The target is an RNA polymerase sigma factor from Candidatus Uhrbacteria, or possibly one domain of it.

Target sequence: MEPAAPQPILSSDRESRFLSAYDAYVKSIYRYIYYRTGQEKADAEELTQEVFMRTWAYLQKGERPIEELRAFLFQVARHVIADRWRRHKPTIALEDVDPAEEPHTEAASPASVDMIILEQHLLALPEKYREVLTLRYINDMTTEDAGKMLGMTANHVAVLTNRALNKLRKMLPES

Starting minibinder sequence: MSLRERYMERKDELQNEMMLKLLMLALSGSPDQERKKREIRRKYERLRRRLKRAYERAKRRERRR

A model of the two together, with the target as the first chain:
């Protein structure tokens, strides 16, 4: 009868877990960044890649399991966005970028047109309102989870969400 | 674009579409918000399952070529 050999710690298990997390969350992170940074695909793709590179580097060095990997990824994403803003020197805002100048998608159905209009008006919201609606509705976070992300109570997030919805409702044409 | 990439893009489109519909429901002020949210979520759950089954079938055909 052979004695049981100790099992080596396999780096492939860590890689497999990271790739599974990537598959589970890459689109959620992309959408968060996309709506946070102005709905520009190239920017969102670049920053999404950086989120996962930083997370991989952290996992390679970290000794603690990440039990809240989704929350960790969104925290990294917030730091990546903040770092991006710091790299771009504060300049006089270029307010000449008009969402109405972007190519309009020809839509066969009114629901598709309504979604395009909604996305354009989301871009025009004040940053605080845009972030809370993105977390709550694009990323499907509870008020508790969004609160942990924003440093607010769940009740404060609920109030802020209602204010953001009211602002957006006033900006939209007839419902 | 690979079969997997197409699947992941379509899956993301379904999720984003669902979330925008939920936001539109919230903006509408319509009565029965919780029931209507459940209806929207169930519809998209069925669509996501259908998409996954179609992807798995296509993946098997690709291996048999």

All structures and binding effects described here are model predictions, and none should be taken as an experimental finding.

Round 1 tried N16T in the binder's first helix, where Asn16 rested against the target's Arg31. Predicted affinity was essentially unchanged. The threonine leaned on the target's Tyr35 instead, apparently trading one modest contact for another, and the starting design remained the current lead.

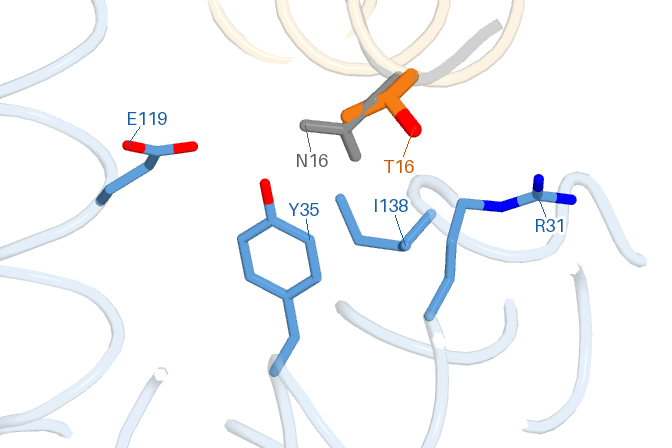
N16T near the target's Arg31 and Tyr35, with the old side chain in gray, the new one in orange and target residues in blue. The close-ups each come from a single predicted structure, whose polar contacts are dashed; the text counts only contacts that most of the models share.

Round 2 combined E9D+L20E+L23A. Binder Glu9 had no stable partner, while Leu20 lay against the target's Met115 and Glu119, and Leu23 against its Leu118, Leu122 and Tyr137. The variant was predicted to bind much worse, and the model could not place it reliably. Putting an acid beside Glu119 and shrinking a leucine in a hydrophobic patch were both plausible causes.

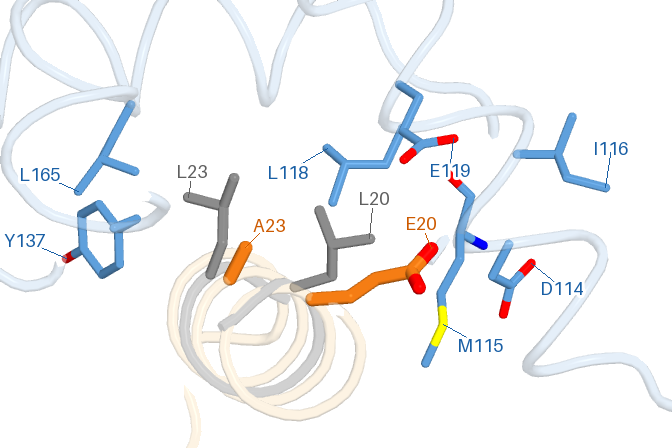
L23A and L20E laid onto the earlier design's pose, near target Met115, Leu118, Glu119 and Tyr137.

In round 3 the mutations were R4L+E17D+L20Y. Arg4 had formed a salt bridge with the target's Asp23, and Glu17 and Leu20 both touched its Met115. Predicted affinity decreased. With no trustworthy structure to inspect, the lost charge pair, the shorter acid and the bulky ring all remained suspects.

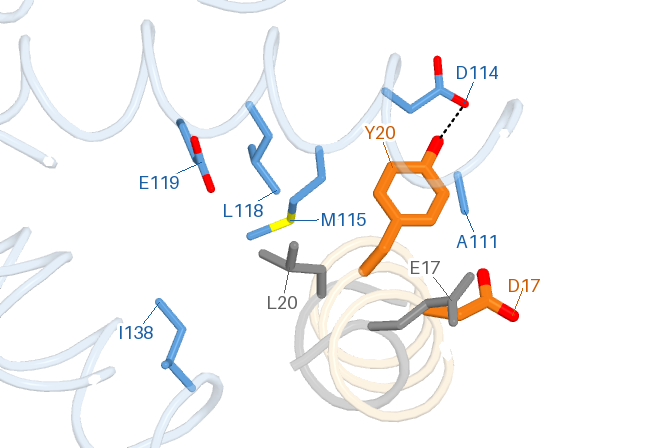
L20Y and E17D beside target Ala111, Met115, Leu118 and Glu119.

Round 4 made the single mutation R4K, keeping the positive charge that had paired with the target's Asp23. The predicted effect was neutral. Lysine found no lasting partner, and binder Met19 also slipped off the target's Ile138, so the salt bridge probably contributed little. The lead kept its arginine.

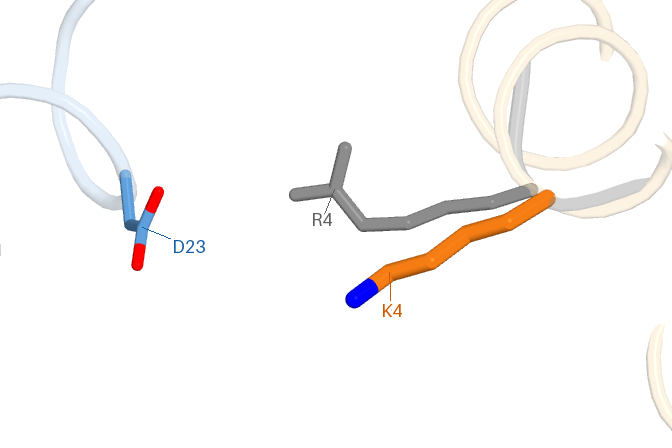
R4K with the target's Asp23.

Round 5 introduced three aromatics, M8Y+N16W+A26W. Met8 had only grazed the target's Asp23 and Lys27, and Asn16 touched its Arg31. Ala26 sat against target Tyr137 and Leu165, with a backbone hydrogen bond to Arg169. By the model, this variant was far less likely to bind, and its position was uncertain. Tryptophan may not have fitted in an alanine's space, though the other rings could also have interfered.

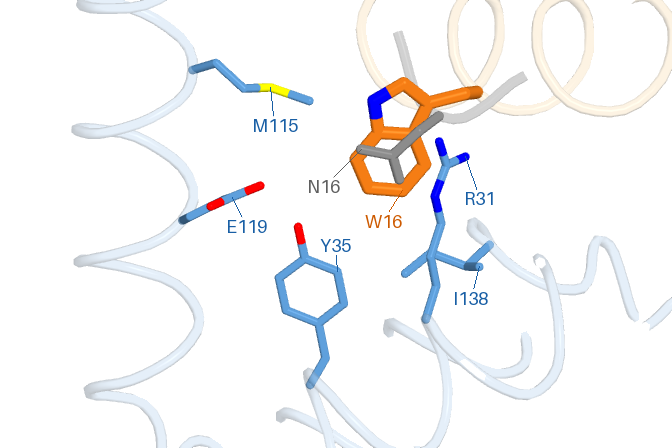
N16W among target Arg31, Tyr35, Glu119 and Ile138.

Round 6 tested N16T+L20F+L27W. Asn16 had contacted the target's Arg31, and Leu20 its Met115 and Glu119. Binder Leu27 nestled against target Leu165, Leu168 and Arg169, hydrogen bonding to the last through its backbone. The predicted effect was negative, and no dependable binding mode emerged. Since N16T alone had been neutral in this background, crowding by one or both rings seemed the likelier cause.

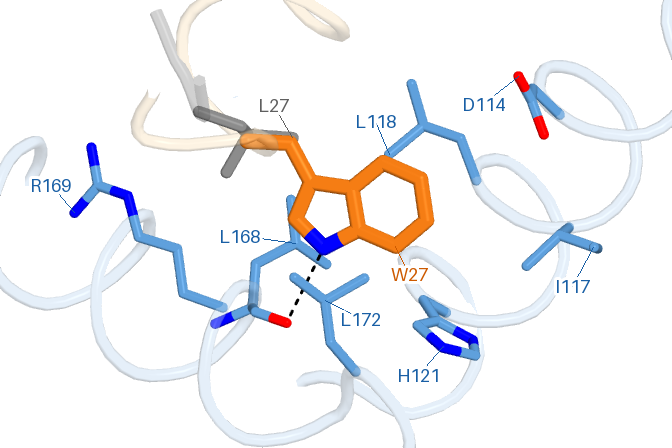
L27W near target Leu118, Leu168, Arg169 and Leu172.

Round 7 tried M19N, midway along the first helix, where the methionine lay across the target's Tyr137, Ile138 and Asp140. The design was predicted to bind much better and became the current lead. Asn19 still met Tyr137 and Ile138, no longer touched Asp140, and made a hydrogen bond to the backbone of Ile138. A shorter, polar side chain probably suited this spot, where a target helix ends and backbone groups are within reach. Subsequent rounds built on M19N.

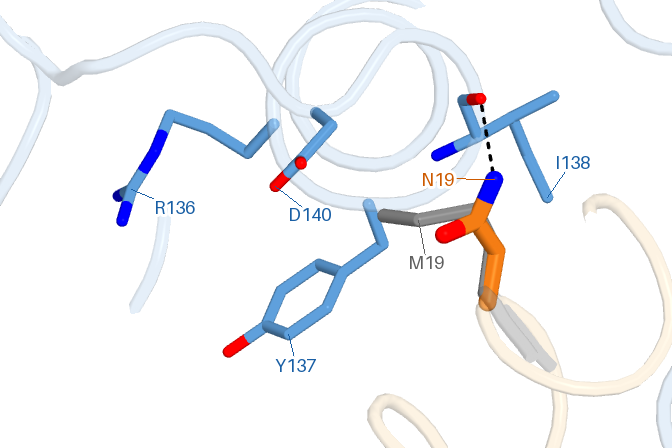
M19N beside target Tyr137, Ile138 and Asp140.

Round 8 turned to D12Y. The binder's Asp12 had rested on the target's Lys27 and formed a salt bridge with its Arg31. Predicted affinity fell relative to the new lead. Tyrosine kept the contact with Lys27 but could not replace the salt bridge, suggesting that this basic patch preferred a negative charge to a larger surface.

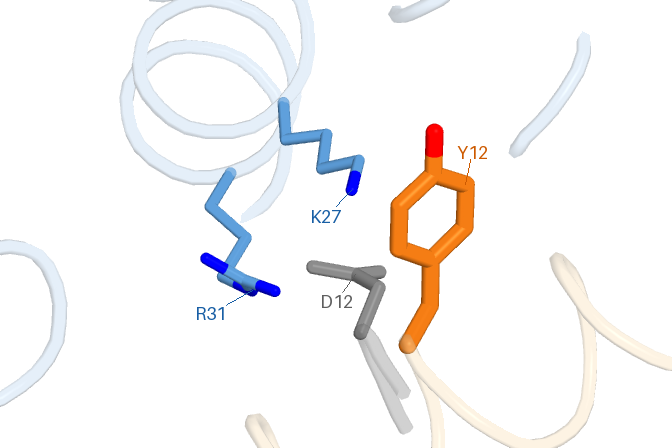
D12Y facing the target's Lys27 and Arg31.

Round 9 revisited N16T. In the current lead, Asn16 touched both Arg31 and Tyr35 on the target and was hydrogen bonded to Tyr35. The variant was predicted to bind worse. Threonine only brushed the two residues, and the hydrogen bond was gone. The same mutation had been harmless in round 1, perhaps because the starting design had no such bond to lose.

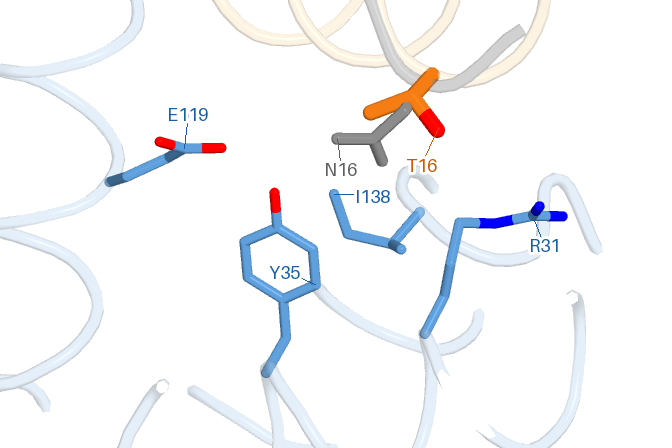
N16T in the Asn19 background, near target Arg31 and Tyr35.

Round 10 grouped D12Y+N16T+M24Y. Asp12 and Asn16 had engaged the target's Lys27, Arg31 and Tyr35, while Met24 lay on its Asp114 and Met115. The predicted effect was strongly negative. Tyr12 held only Lys27, Thr16 hydrogen bonded to Arg31 but left Tyr35, and Tyr24 touched only Asp114. The first two mutations had each been unfavorable in this lead, so their costs may have accumulated, possibly with a further penalty at position 24.

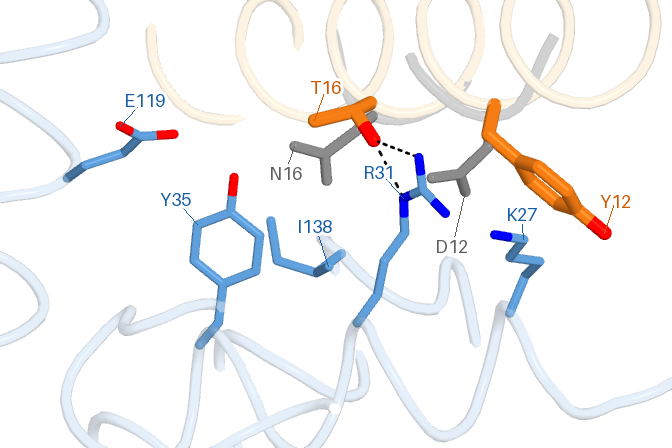
N16T and D12Y with target Lys27, Arg31 and Tyr35.

Round 11 used R4K+D12Y+M24Y. Arg4 by now had no regular partner, Asp12 was paired with the target's Arg31, and Met24 covered its Asp114 and Met115. Predicted affinity dropped sharply. Lys4 stayed free, Tyr12 gave up the salt bridge, and both Tyr24 and the unchanged binder Lys21 lost touch with Met115. The drop exceeded that of D12Y alone, hinting that poorer coverage of Met115 added to the cost.

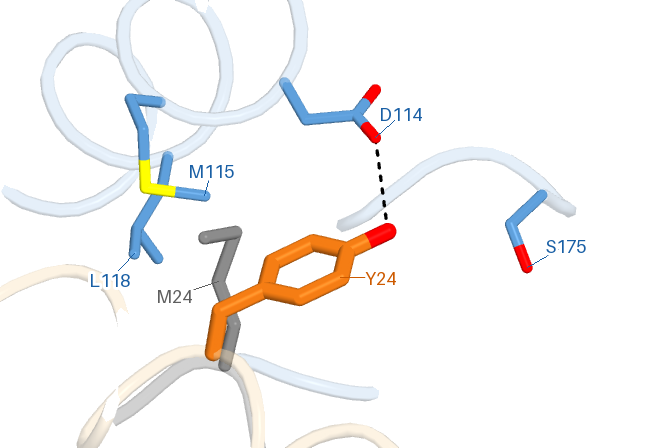
M24Y near target Asp114, Met115 and Leu118.

Round 12 tried E9D+D12Y+M24Y. Glu9 had just skimmed the target's Lys27, while Asp12 met its Lys27 and Arg31, and Met24 its Asp114 and Met115. The model rated this design much less likely to bind. Asp9 remained marginal, Tyr12 spread over target Lys27, Tyr30 and Arg31, and Tyr24 hydrogen bonded to Asp114. These new contacts apparently did not repay the lost salt bridge and Met115 contact, although M24Y was never tested alone.

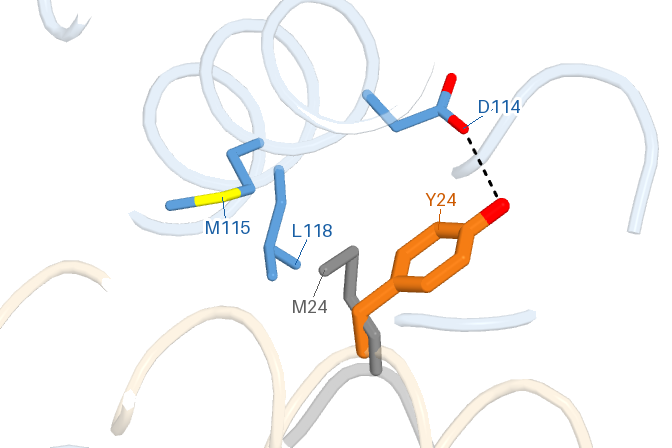
M24Y in the variant carrying E9D, beside target Asp114 and Met115.

Round 13 brought together R4K+Q15E+N19S. Neither Arg4 nor Gln15 had a consistent target contact, whereas Asn19 touched the target's Tyr137 and Ile138 and hydrogen bonded to the Ile138 backbone. Predicted affinity increased, and all three mutations passed into the current lead.

Lys4 stayed unengaged, and Ser19 touched only Ile138, without the hydrogen bond. Glu15 formed a salt bridge with the target's Arg31, while binder Asp12 moved its own bridge to Lys27 and Asn16 let go of Arg31. Giving each of these basic residues its own acidic partner was a plausible source of the gain, but no variant isolated it.

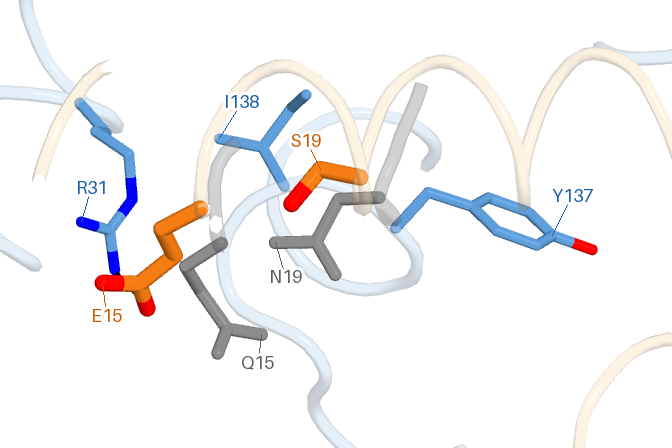
N19S and Q15E with target Arg31, Tyr137 and Ile138.

Round 14 tested L20Y by itself. In the current lead, Leu20 fitted against the target's Met115, Leu118 and Glu119. The variant was predicted to bind far worse. Tyrosine kept Met115 and Leu118 and swung from Glu119 to a hydrogen bond with Asp114. Elsewhere, binder Asn16 lost its bond to Tyr35 and Lys21 came off Met115. The ring seemed to disturb the seating of the helix, at a cost the new bond could not cover.

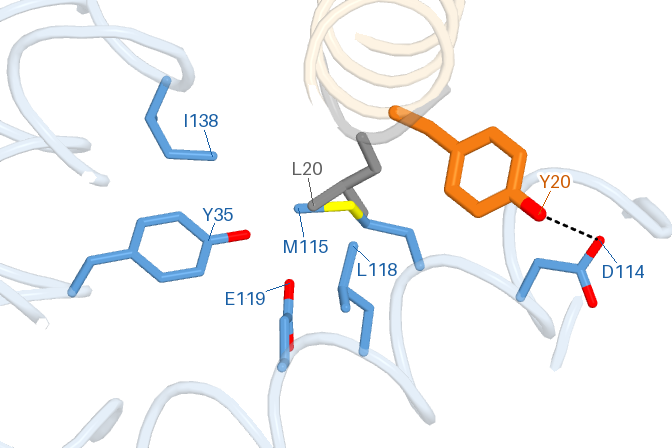
L20Y among target Asp114, Met115, Leu118 and Glu119.

Round 15 made D12E+K21M+L23F. Asp12 had been paired with the target's Lys27, Lys21 leaned on its Met115, and Leu23 filled the space by its Leu118, Leu122 and Tyr137. The predicted effect was heavily negative, with no well-defined complex. Phenylalanine may have been too large for the leucine's site, but the other two mutations could not be ruled out.

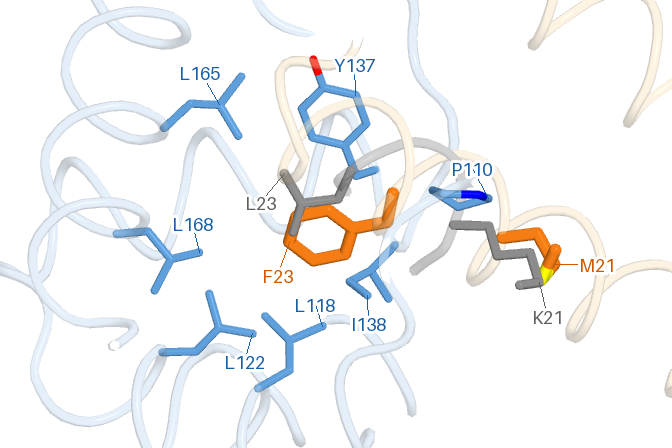
L23F and K21M near target Leu118, Leu122 and Tyr137.

Round 16 applied S19M, restoring the original residue where serine touched the target's Ile138. Predicted affinity decreased greatly. Methionine touched Ile138 too, so the contacts alone did not explain the loss. Together with round 7, it suggested that the position wanted a small polar residue, and that removing methionine may have mattered more than gaining asparagine's hydrogen bond.

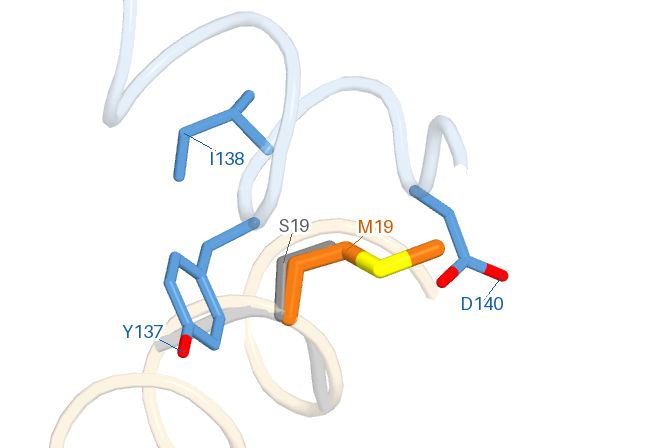
S19M beside target Tyr137, Ile138 and Asp140.

Round 17 combined L20V+A26G+R41F. Leu20 had contacted the target's Met115, Leu118 and Glu119, and Ala26 its Tyr137, Leu165 and Arg169. Arg41, on the binder's second helix, formed a salt bridge with target Asp140. By the model, binding became far less likely, and no reliable placement was found. Valine and glycine offer less packing surface and favor helices less, while phenylalanine removes the charge, so any of them could have contributed.

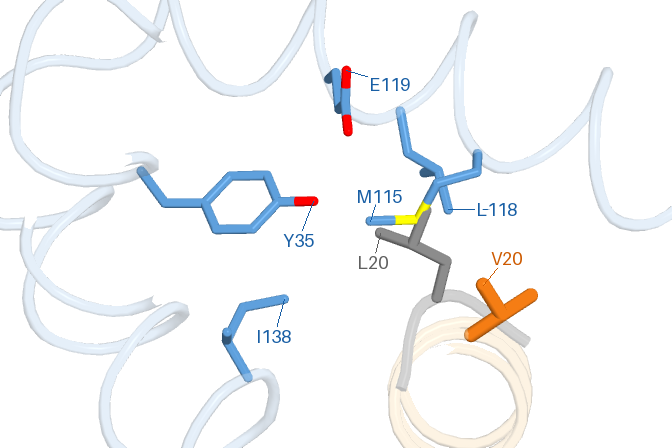
L20V near target Met115, Leu118 and Glu119.

Round 18 tried E17W+L20V+L23M. Glu17 had touched the target's Met115, Leu20 its Met115, Leu118 and Glu119, and Leu23 its Leu118, Leu122 and Tyr137. The design was predicted to bind much worse. Met23 kept the leucine's partners, but Trp17 moved to target Ala111, and Val20 reached only Asp114 and Met115. As in round 14, the Asn16 bond to Tyr35 and the Lys21 contact with Met115 vanished. That echo pointed toward position 20 without excluding the others.

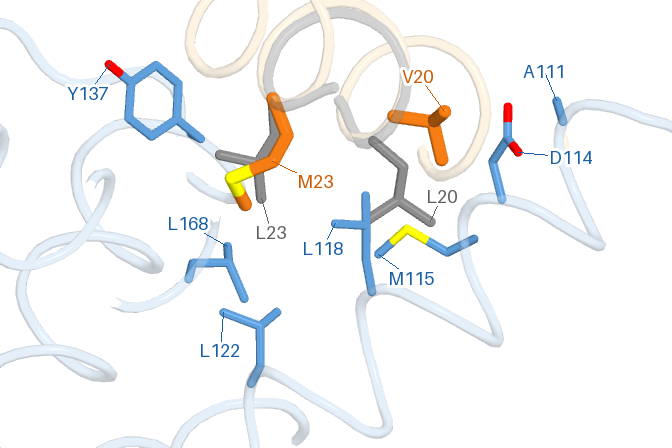
L23M and L20V with target Met115, Leu118, Leu122 and Tyr137.

Round 19 made the single mutation E9D, at a binder position with no persistent target contact. Predicted affinity stayed about level. Aspartate was equally unengaged, so shortening this acid probably left the interface alone, and the lead kept Glu9.

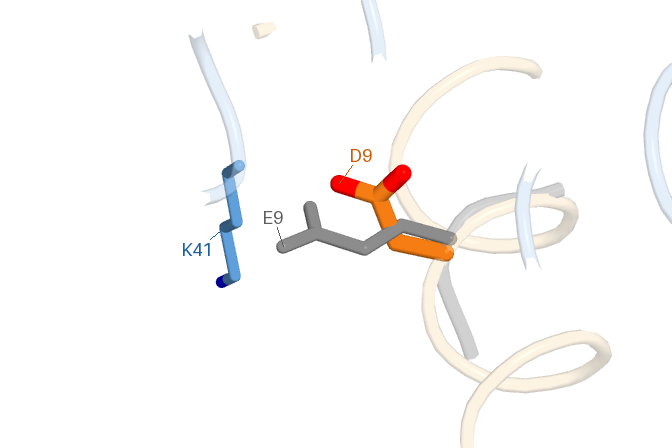
E9D with the target's Lys41.

The best design overall was the lead from round 13, which differed from the start by R4K+Q15E+M19S. It was predicted to bind much better than the starting design, and its interface was modelled with confidence.

Final minibinder sequence: MSLKERYMERKDELENEMSLKLLMLALSGSPDQERKKREIRRKYERLRRRLKRAYERAKRRERRR

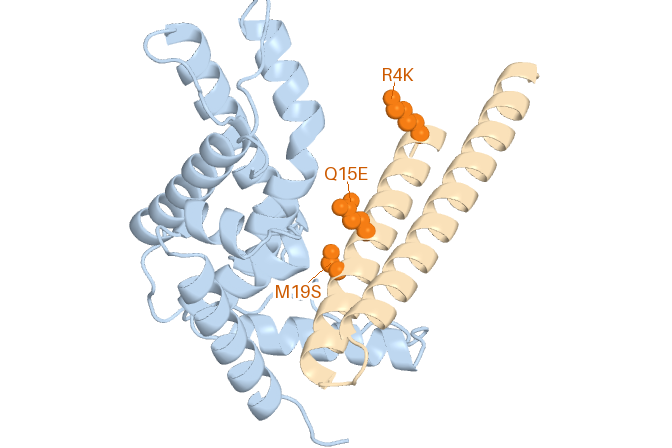
The final complex, with the target in pale blue, the binder in pale orange and the side chains that differ from the start as orange spheres.

For this target, the predictions favored a helix with a compact hydrophobic face. Binder Leu20 sat on target Met115, Leu118 and Glu119, and Leu23 on Leu118, Leu122 and Tyr137. Binder Ala26 and Leu27 flanked target Leu165 and offered backbone hydrogen bonds to Arg169, while Glu17, Lys21 and Met24 covered the target's Asp114 and Met115 region. Every variant that altered these binder positions was predicted to bind worse, though only L20Y was tested alone.

Around that core, the predictions favored well-matched polar residues. The clearest preference was a small polar side chain, serine or asparagine, at binder position 19 beside target Ile138. The best design also placed acids at 12 and 15 opposite the target's Lys27 and Arg31, asparagine at 16 to hydrogen bond with Tyr35, and arginine at 41 opposite Asp140. Positions 4 and 9 tolerated conservative swaps. The model argued most directly against methionine at 19, tyrosine at 12 or 20, and threonine at 16 once the Tyr35 bond had formed, and no variant that added an aromatic ring improved predicted binding.